A binder for this site on phosphoribosylglycinamide formyltransferase from Anaplasma phagocytophilum faced a mixed chemical problem. It had to satisfy the backbone hydrogen-bonding groups of an exposed strand, cover nonpolar side chains on the helices to either side, and accommodate the charged residues around the rim. All structures here were models, so every effect on binding is a prediction and not a measurement.

The target sequence was: MTFVVRRRPLDIEHISTVLREHDVDLVCLAGFMSILPEKFVTDWHHKIINIHPSLLPSFKGLNAQEQAYKAGVKIAGCTLHYVHPELDAGPIIMQAAVPVLREDTAESLASRILAAEHVCYPKGVKLIAQDKIKLCDDGTVQIKMISYYFKRISNKKS

The starting minibinder, 65 residues long, was: MEELSEEFLKKLLRRIRSGDFEELSVRVITIEEDDDGNLKVYAIFFFRFKGTKKKVAFVYGVRRR

Here is the predicted structure of the unmutated complex.
Amino acid sequence: MTFVVRRRPLDIEHISTVLREHDVDLVCLAGFMSILPEKFVTDWHHKIINIHPSLLPSFKGLNAQEQAYKAGVKIAGCTLHYVHPELDAGPIIMQAAVPVLREDTAESLASRILAAEHVCYPKGVKLIAQDKIKLCDDGTVQIKMISYYFKRISNKKS
Amino acid sequence: MEELSEEFLKKLLRRIRSGDFEELSVRVITIEEDDDGNLKVYAIFFFRFKGTKKKVAFVYGVRRR
Repeated sequence: MTFVVRRRPLDIEHISTVLREHDVDLVCLAGFMSILPEKFVTDWHHKIINIHPSLLPSFKGLNAQEQAYKAGVKIAGCTLHYVHPELDAGPIIMQAAVPVLREDTAESLASRILAAEHVCYPKGVKLIAQDKIKLCDDGTVQIKMISYYFKRISNKKS
Repeated sequence: MEELSEEFLKKLLRRIRSGDFEELSVRVITIEEDDDGNLKVYAIFFFRFKGTKKKVAFVYGVRRR
């Protein structure tokens, strides 16, 4: 018996079913994902995150690194955010800035941004998984680290 | 990002694996083939960080040539 590789469109409803079967609490998008149907985004409201290769809200959409390069910005970066039905418009969780160097090409800038993504994404995922992230009613996101930080500052003053 | 998707995932997983996560499993969901015969493997990686309750899934696509 031979398993045949079949040409199939991405079946988002099947993905949603598999995610629910595993009781998934956080969905992280990576790689060659198509634009997600609005139904999927609303079904998983505030449970889907993605990383975008610009400092949102600048340079939304495709080829954000090239957009930034062509715009002549001196500081670029990436944004970890909750996914929203409006493209690249969800609440921002974390950002990482990188310099744009004089000798950059669009490719070398994209590589530097990608390196920042590799640091930013795992860090943000861990914070969410540890319940150290709060999505506030006003659409802002706060990191819950104050109690430990406050204790350390108090000890240093003594 | 698309031409570096597999490398992106490897580096991301390496940073997660060097930490303290548990219950890693993988499920291949579908495989797409474009008109040029290139394959895109679609998979979900499930895991949970040590000492937490939240189950995390990376929904990931890899283009193979």

The binder paired its third strand with the target strand, extended its sheet over one flank and laid its helix across the other. Each design introduced mutations into the template, meaning the best binder so far, and was compared with it.

The first design carried Ala57Gly, in the pairing strand. Ala57 touched target Val24 and made backbone hydrogen bonds to target Leu26 and Cys28. Predicted affinity was essentially unchanged, and the template was kept. Glycine lost the Val24 contact but preserved the hydrogen bonds, suggesting that the backbone mattered more here than the methyl group.

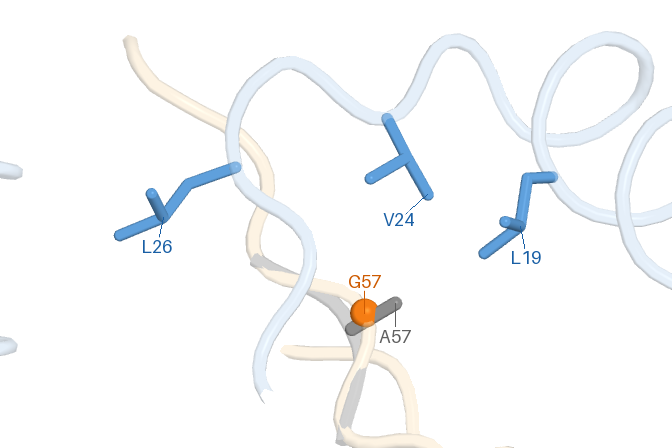
Ala57Gly is shown near target Leu19, Val24 and Leu26, with the old side chain in gray, the new in orange and target residues in blue. Dashes in these pictures mark polar contacts in a single prediction; the text follows the consensus of the predictions, so the two can differ.

Tyr42Asp and Ile44Val came together in the second strand, where Tyr42 lay against target Leu10 and Ile44 against target Val18 and Leu19. Predicted affinity increased, and this design became the template. Asp42 still reached Leu10 and added a salt bridge to target Arg7, while Val44 settled against target Ile15. Binder Arg63 also came into contact with Arg7. Placing a carboxylate beside an arginine-rich loop was a plausible source of the gain, but neither mutation was tested alone.

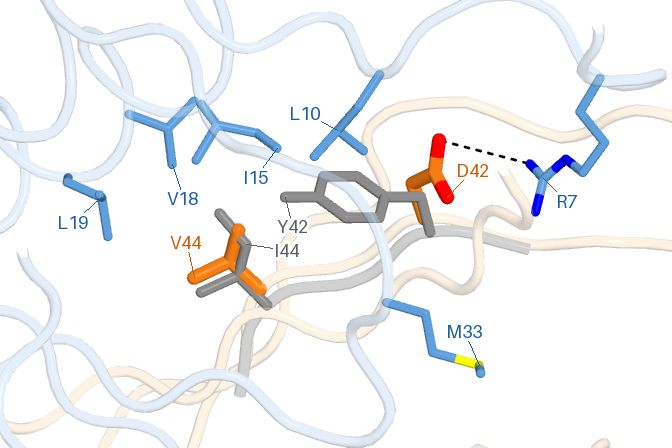
Tyr42Asp and Ile44Val are shown with target Arg7, Leu10, Ile15, Val18 and Leu19.

Lys55Arg changed a pairing-strand residue whose side chain formed a salt bridge with target Asp23 and whose backbone bonded to target Asp25 and Leu26. The design was predicted to bind about as well as the template and was not adopted. Arginine stayed against Asp23 without the salt bridge and kept the backbone bonds, so that ion pair appeared dispensable.

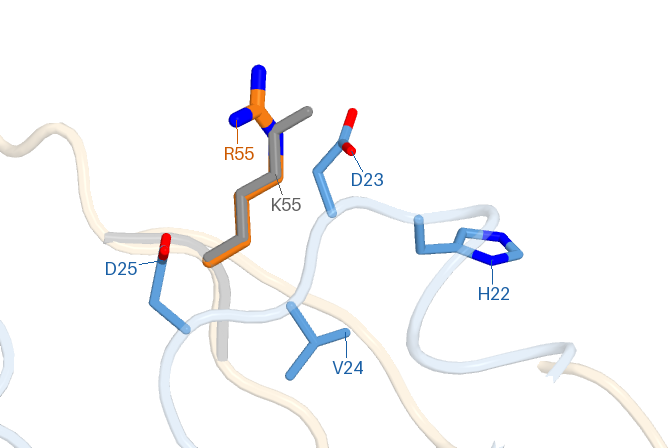
Lys55Arg is shown beside target His22, Asp23, Val24 and Asp25.

In the binder helix, Leu4Trp was combined with Phe8Val. Leu4 only grazed target Leu114 and Glu117, whereas Phe8 rested on target His118 and Tyr121. Predicted affinity held steady, and the template stayed. Trp4 reached target Gly31 and Leu114, while Val8 retained only His118. Added bulk at one position may have offset its loss at the other.

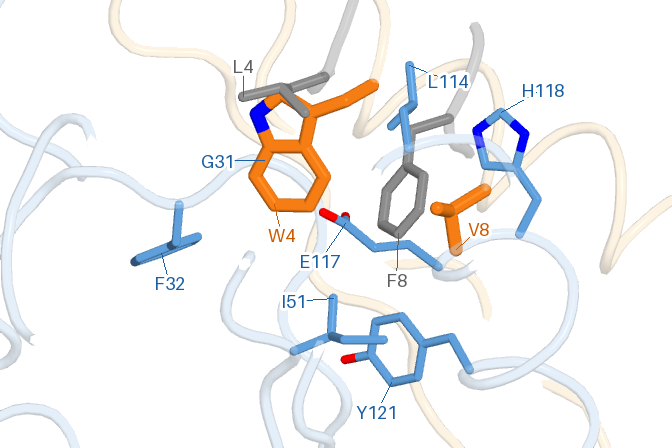
Leu4Trp and Phe8Val are shown with target Gly31, Leu114, Glu117, His118 and Tyr121.

Ile29Val and Phe46Leu trimmed two side chains on the binder sheet. Ile29 contacted target His14 and Ile15, and Phe46 covered target Val18, His22 and Val24. This design was predicted to bind worse and was discarded. Val29 kept the same partners, but Leu46 touched only His22. Farther away, binder Glu32 lost a hydrogen bond to the backbone of target Arg8, and binder Arg63 left target Arg7. Thinner packing across the sheet may have been responsible, though the cost could not be assigned to either mutation.

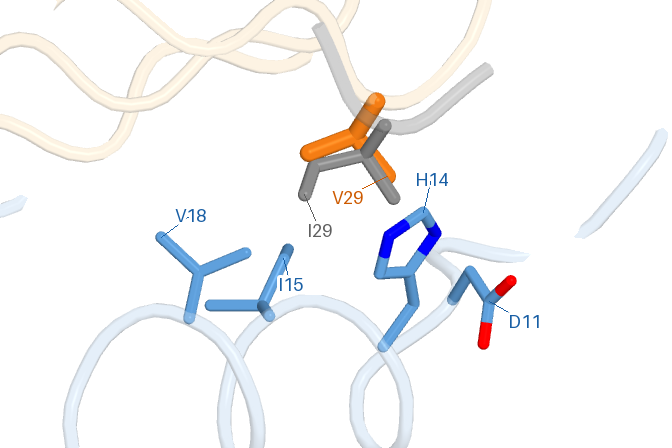
Ile29Val is shown with target Asp11, His14, Ile15 and Val18.

The next design joined Lys11Glu to Lys55Arg. Lys11, in the helix, leaned on target His118, and Lys55 had its salt bridge to target Asp23 and its backbone pairing. No appreciable change in affinity was predicted, and neither mutation was retained. Glu11 found no stable partner, and Arg55 behaved as before. The contact between Lys11 and His118 therefore seemed to contribute little.

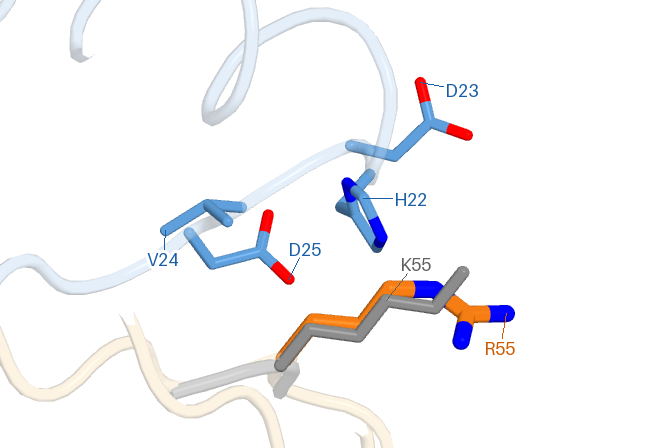
Lys55Arg is shown with target residues His22 through Asp25.

Val56Ile enlarged a pairing-strand side chain that touched target Leu26. Predicted binding remained about the same, leaving the template in place. Isoleucine contacted target Val125 instead, apparently exchanging one nonpolar contact for another of similar worth.

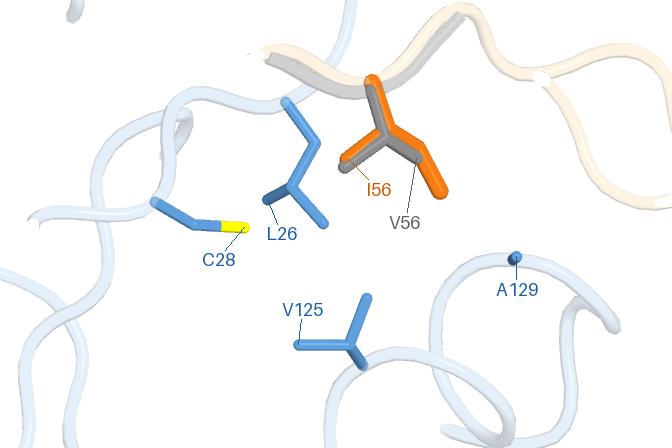
Val56Ile is shown among target Leu26, Cys28, Val125 and Ala129.

Phe49Asp replaced a second-strand aromatic ring that lay across target Val125, Lys126 and Ala129. Predicted affinity increased greatly, and the design became the new template. Asp49 itself touched only Ala129, but binder Phe21 now contacted Lys126 and Ala129, and binder Ile16 reached Val125. The target helix thus remained covered, by different residues. The ring at position 49 may have obstructed a better fit of its neighbors. A negative charge near Lys126 could also have helped, although Asp49 formed no salt bridge.

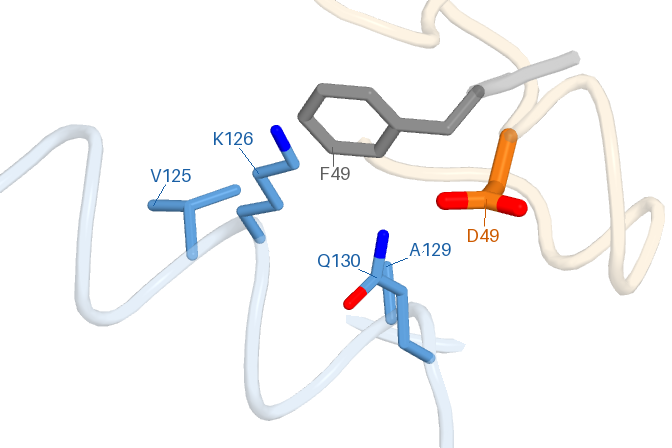
Phe49Asp is shown with target Val125, Lys126, Ala129 and Gln130.

Gly61Gln added a side chain to the pairing strand where glycine had lightly brushed target Leu10 and the stretch from Ala30 to Met33. Predicted affinity decreased, and glycine was kept. Gln61 touched target Phe32 and hydrogen-bonded to target Ser34, but binder Glu32 and Asp42 lost their salt bridges to target Arg7, and binder Lys40 lost its packing against that residue. Making room for glutamine probably disturbed a network worth more than the new contacts.

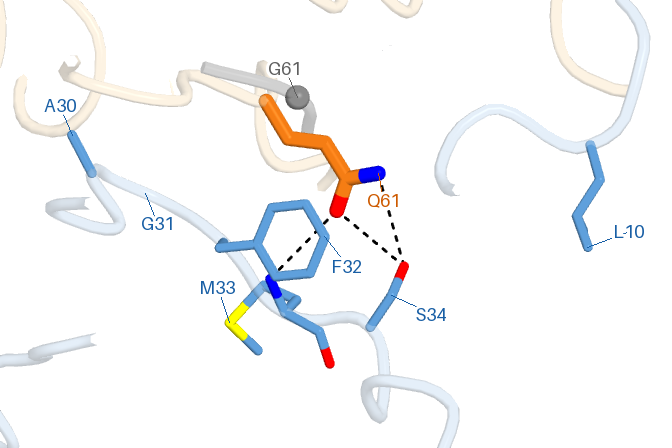
Gly61Gln is shown with target Leu10 and residues Ala30 through Ser34.

Lys55Arg was then tried on the current template, where Lys55 hydrogen-bonded to the backbone of target His22 as well as pairing with target Asp25 and Leu26. The prediction was again for similar affinity, and lysine stayed. Arginine preserved those bonds and added a contact with target Asp23, suggesting that either long basic side chain could serve.

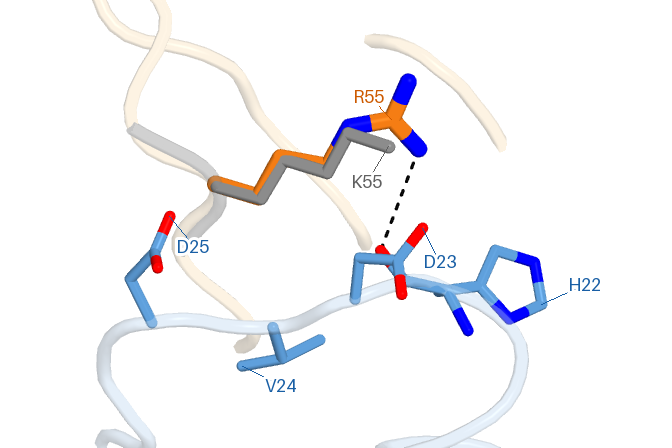
Lys55Arg is shown alongside target His22, Asp23, Val24 and Asp25.

Glu32Asp shortened a first-strand acid that formed salt bridges with target Arg7 and Arg8. Predicted affinity scarcely moved, and the mutation was set aside. Aspartate kept the bridge to Arg7 but no longer reached Arg8, which pointed to Arg7 as the more important partner.

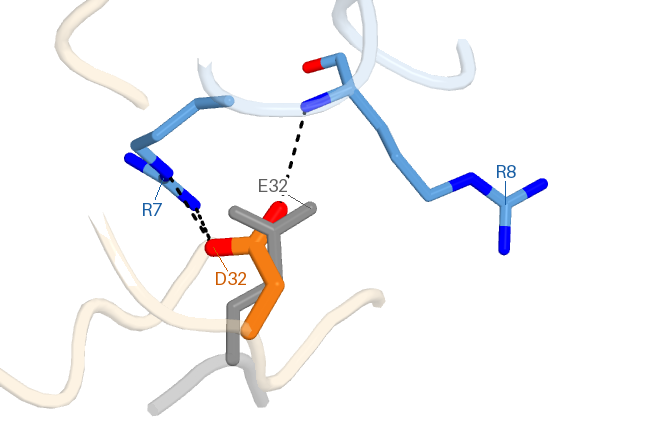
Glu32Asp is shown with target Arg7 and Arg8.

Arg63Tyr altered the binder's C-terminal tail. Arg63 lay against target Arg7, despite their like charges, touched target Leu10 and Ser34, and hydrogen-bonded to the backbone of target Arg8. The tyrosine design was predicted to bind worse and was dropped. Tyr63 contacted only target Phe32. Binder Glu32, Lys40 and Asp42 lost contacts with Arg7, while new salt bridges joined binder Asp35 to Arg7 and Asp42 to target Arg6. Arg63 had probably helped hold this target loop in a favorable arrangement, with nearby acids tempering the repulsion.

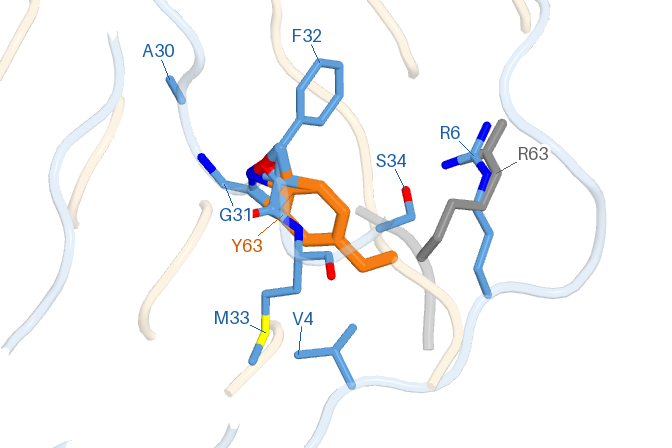
Arg63Tyr is shown with target Val4, Arg6, Phe32, Met33 and Ser34.

Asp36Ala removed a charge from a binder loop position that had no persistent contact with the target. Predicted binding was unaffected, and the template stood. Alanine made no lasting contact either, consistent with a position outside the interface.

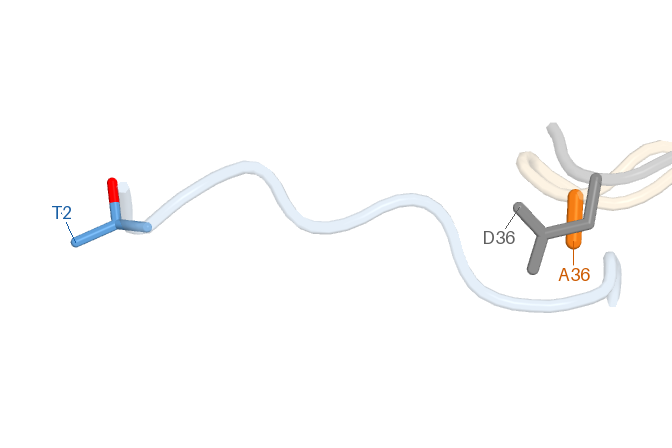
Asp36Ala is shown with target Thr2.

Phe46Val was paired with Lys55Arg. Phe46 spanned target Val18, His22 and Val24, while Lys55 bonded to target His22, Asp25 and Leu26. The design was predicted to bind comparably and was not carried forward. Arg55 kept its bonds, Val46 touched only His22, and binder Ser25 gained packing and a hydrogen bond with that histidine. Leu46 had lost the same contacts earlier, so their loss alone was unlikely to explain the predicted decrease in that design, unless Ser25 compensated here.

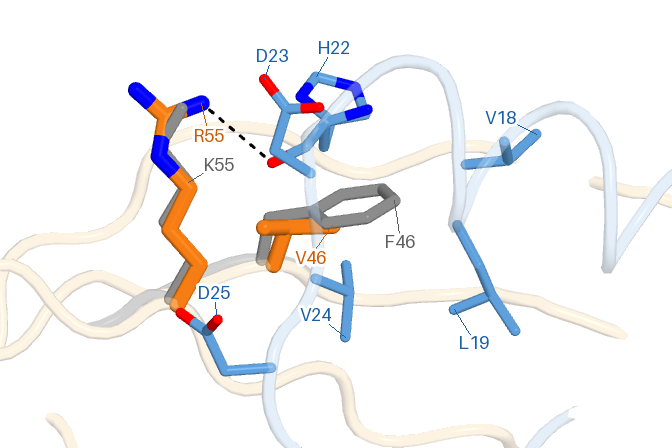
Phe46Val and Lys55Arg are shown with target Val18, Leu19, His22, Asp23 and Val24.

Phe58Leu and Val62Thr were introduced together. Phe58 projected from the pairing strand onto target Cys28 and Val125, whereas Val62, in the tail, made only glancing contact with target Arg7, Gly31 and Met33. Predicted affinity decreased, so the template was retained. Leu58 touched target Ala30 instead, Thr62 had no stable partner, and binder Ile16 lost contact with target Pro122 and Val125. A new backbone bond between binder Gly61 and Ala30 evidently did not make up the difference. Loss of the ring between the target's strand and helix was the likelier cause, although the two mutations were not separated.

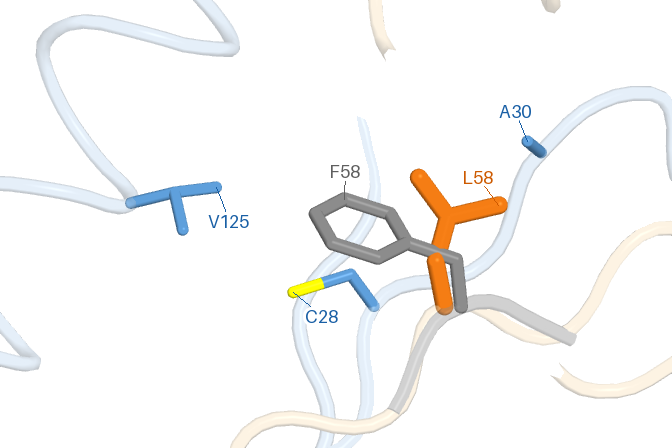
Phe58Leu is shown with target Cys28, Ala30 and Val125.

Another design combined Leu9Ile with Phe46Met. Leu9, in the helix, just reached target Ala30, and Phe46 covered target Val18, His22 and Val24. Predicted affinity stayed level, and both mutations were left behind. Ile9 met Ala30 more fully, Met46 kept Val18 and His22, and binder Val44 also reached Val18. An aromatic ring again appeared unnecessary at position 46.

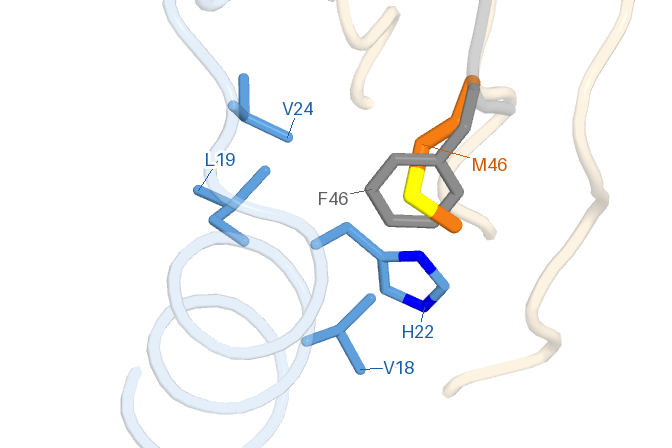
Phe46Met is shown with target Val18, Leu19, His22 and Val24.

Asp34Leu changed a first-strand residue with no regular target partner. The design was predicted to bind neither better nor worse, and the template remained. Leu34 contacted target Val5 and Arg7, and binder Arg65 reached target Phe32. The contacts did not explain why this extra packing brought no gain.

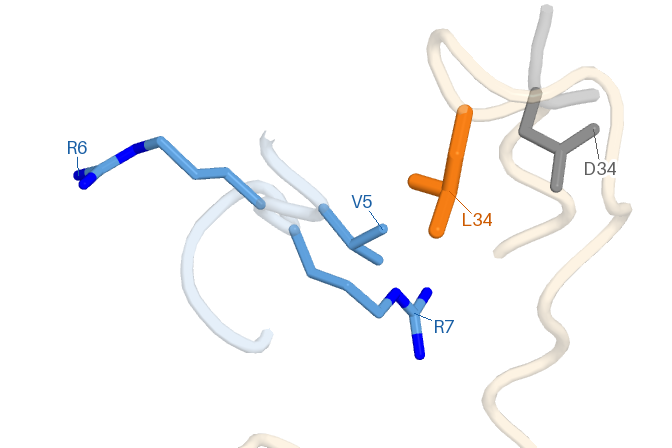
Asp34Leu is shown with target Val5, Arg6 and Arg7.

Leu12Ile moved the branch point of a helix side chain that sat against target Tyr121 and Pro122. Predicted affinity showed little change, and leucine was kept. Ile12 preserved both contacts and added target His118, while binder Asp20 lost its salt bridge to target Lys126. These changes may have canceled, or both may have been minor.

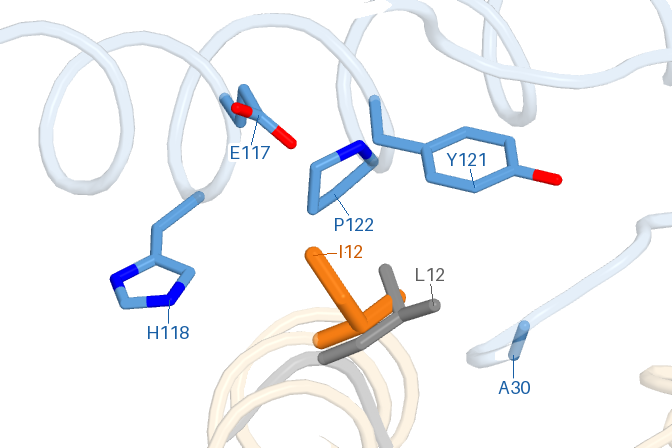
Leu12Ile is shown with target Glu117, His118, Tyr121 and Pro122.

The best design overall carried Tyr42Asp, Ile44Val and Phe49Asp. It was predicted to bind far better than the starting binder, with a confidently modeled interface.

Its sequence was: MEELSEEFLKKLLRRIRSGDFEELSVRVITIEEDDDGNLKVDAVFFFRDKGTKKKVAFVYGVRRR

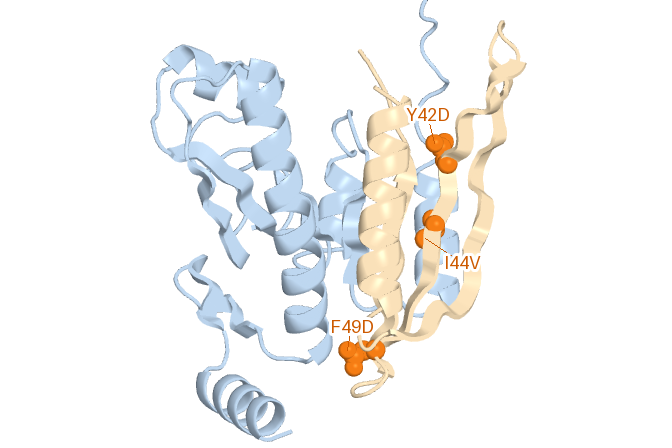
The final complex is shown with the target in pale blue, the binder in pale orange and the side chains that differ from the start as orange spheres.

The predictions favored a binder anchored by backbone pairing of positions 55, 57 and 59 with the target strand and its approach, from Asp25 to Ala30. Side chains at 55, 56 and 57 tolerated conservative changes. Beside this strand, the favored arrangement kept nonpolar Phe58, Leu12, Ile16 and Phe21 against the target surface formed by Cys28, Tyr121, Pro122, Val125 and Ala129, with a small acid in place of phenylalanine at binder position 49. On the other flank, binder Ile29 and Val44 covered target Ile15, and position 46 accepted valine or methionine in the combinations tried.

At target Arg7, the predictions favored acids at binder positions 32 and 42, supported by Arg63, with glycine leaving room at 61. They argued against glutamine at 61 and tyrosine at 63, both of which disrupted that network, and against the paired reductions Ile29Val with Phe46Leu and Phe58Leu with Val62Thr. Extra contacts at the rim brought no predicted benefit on their own, and the largest predicted gain came when one bulky side chain gave way and its neighbors met the target.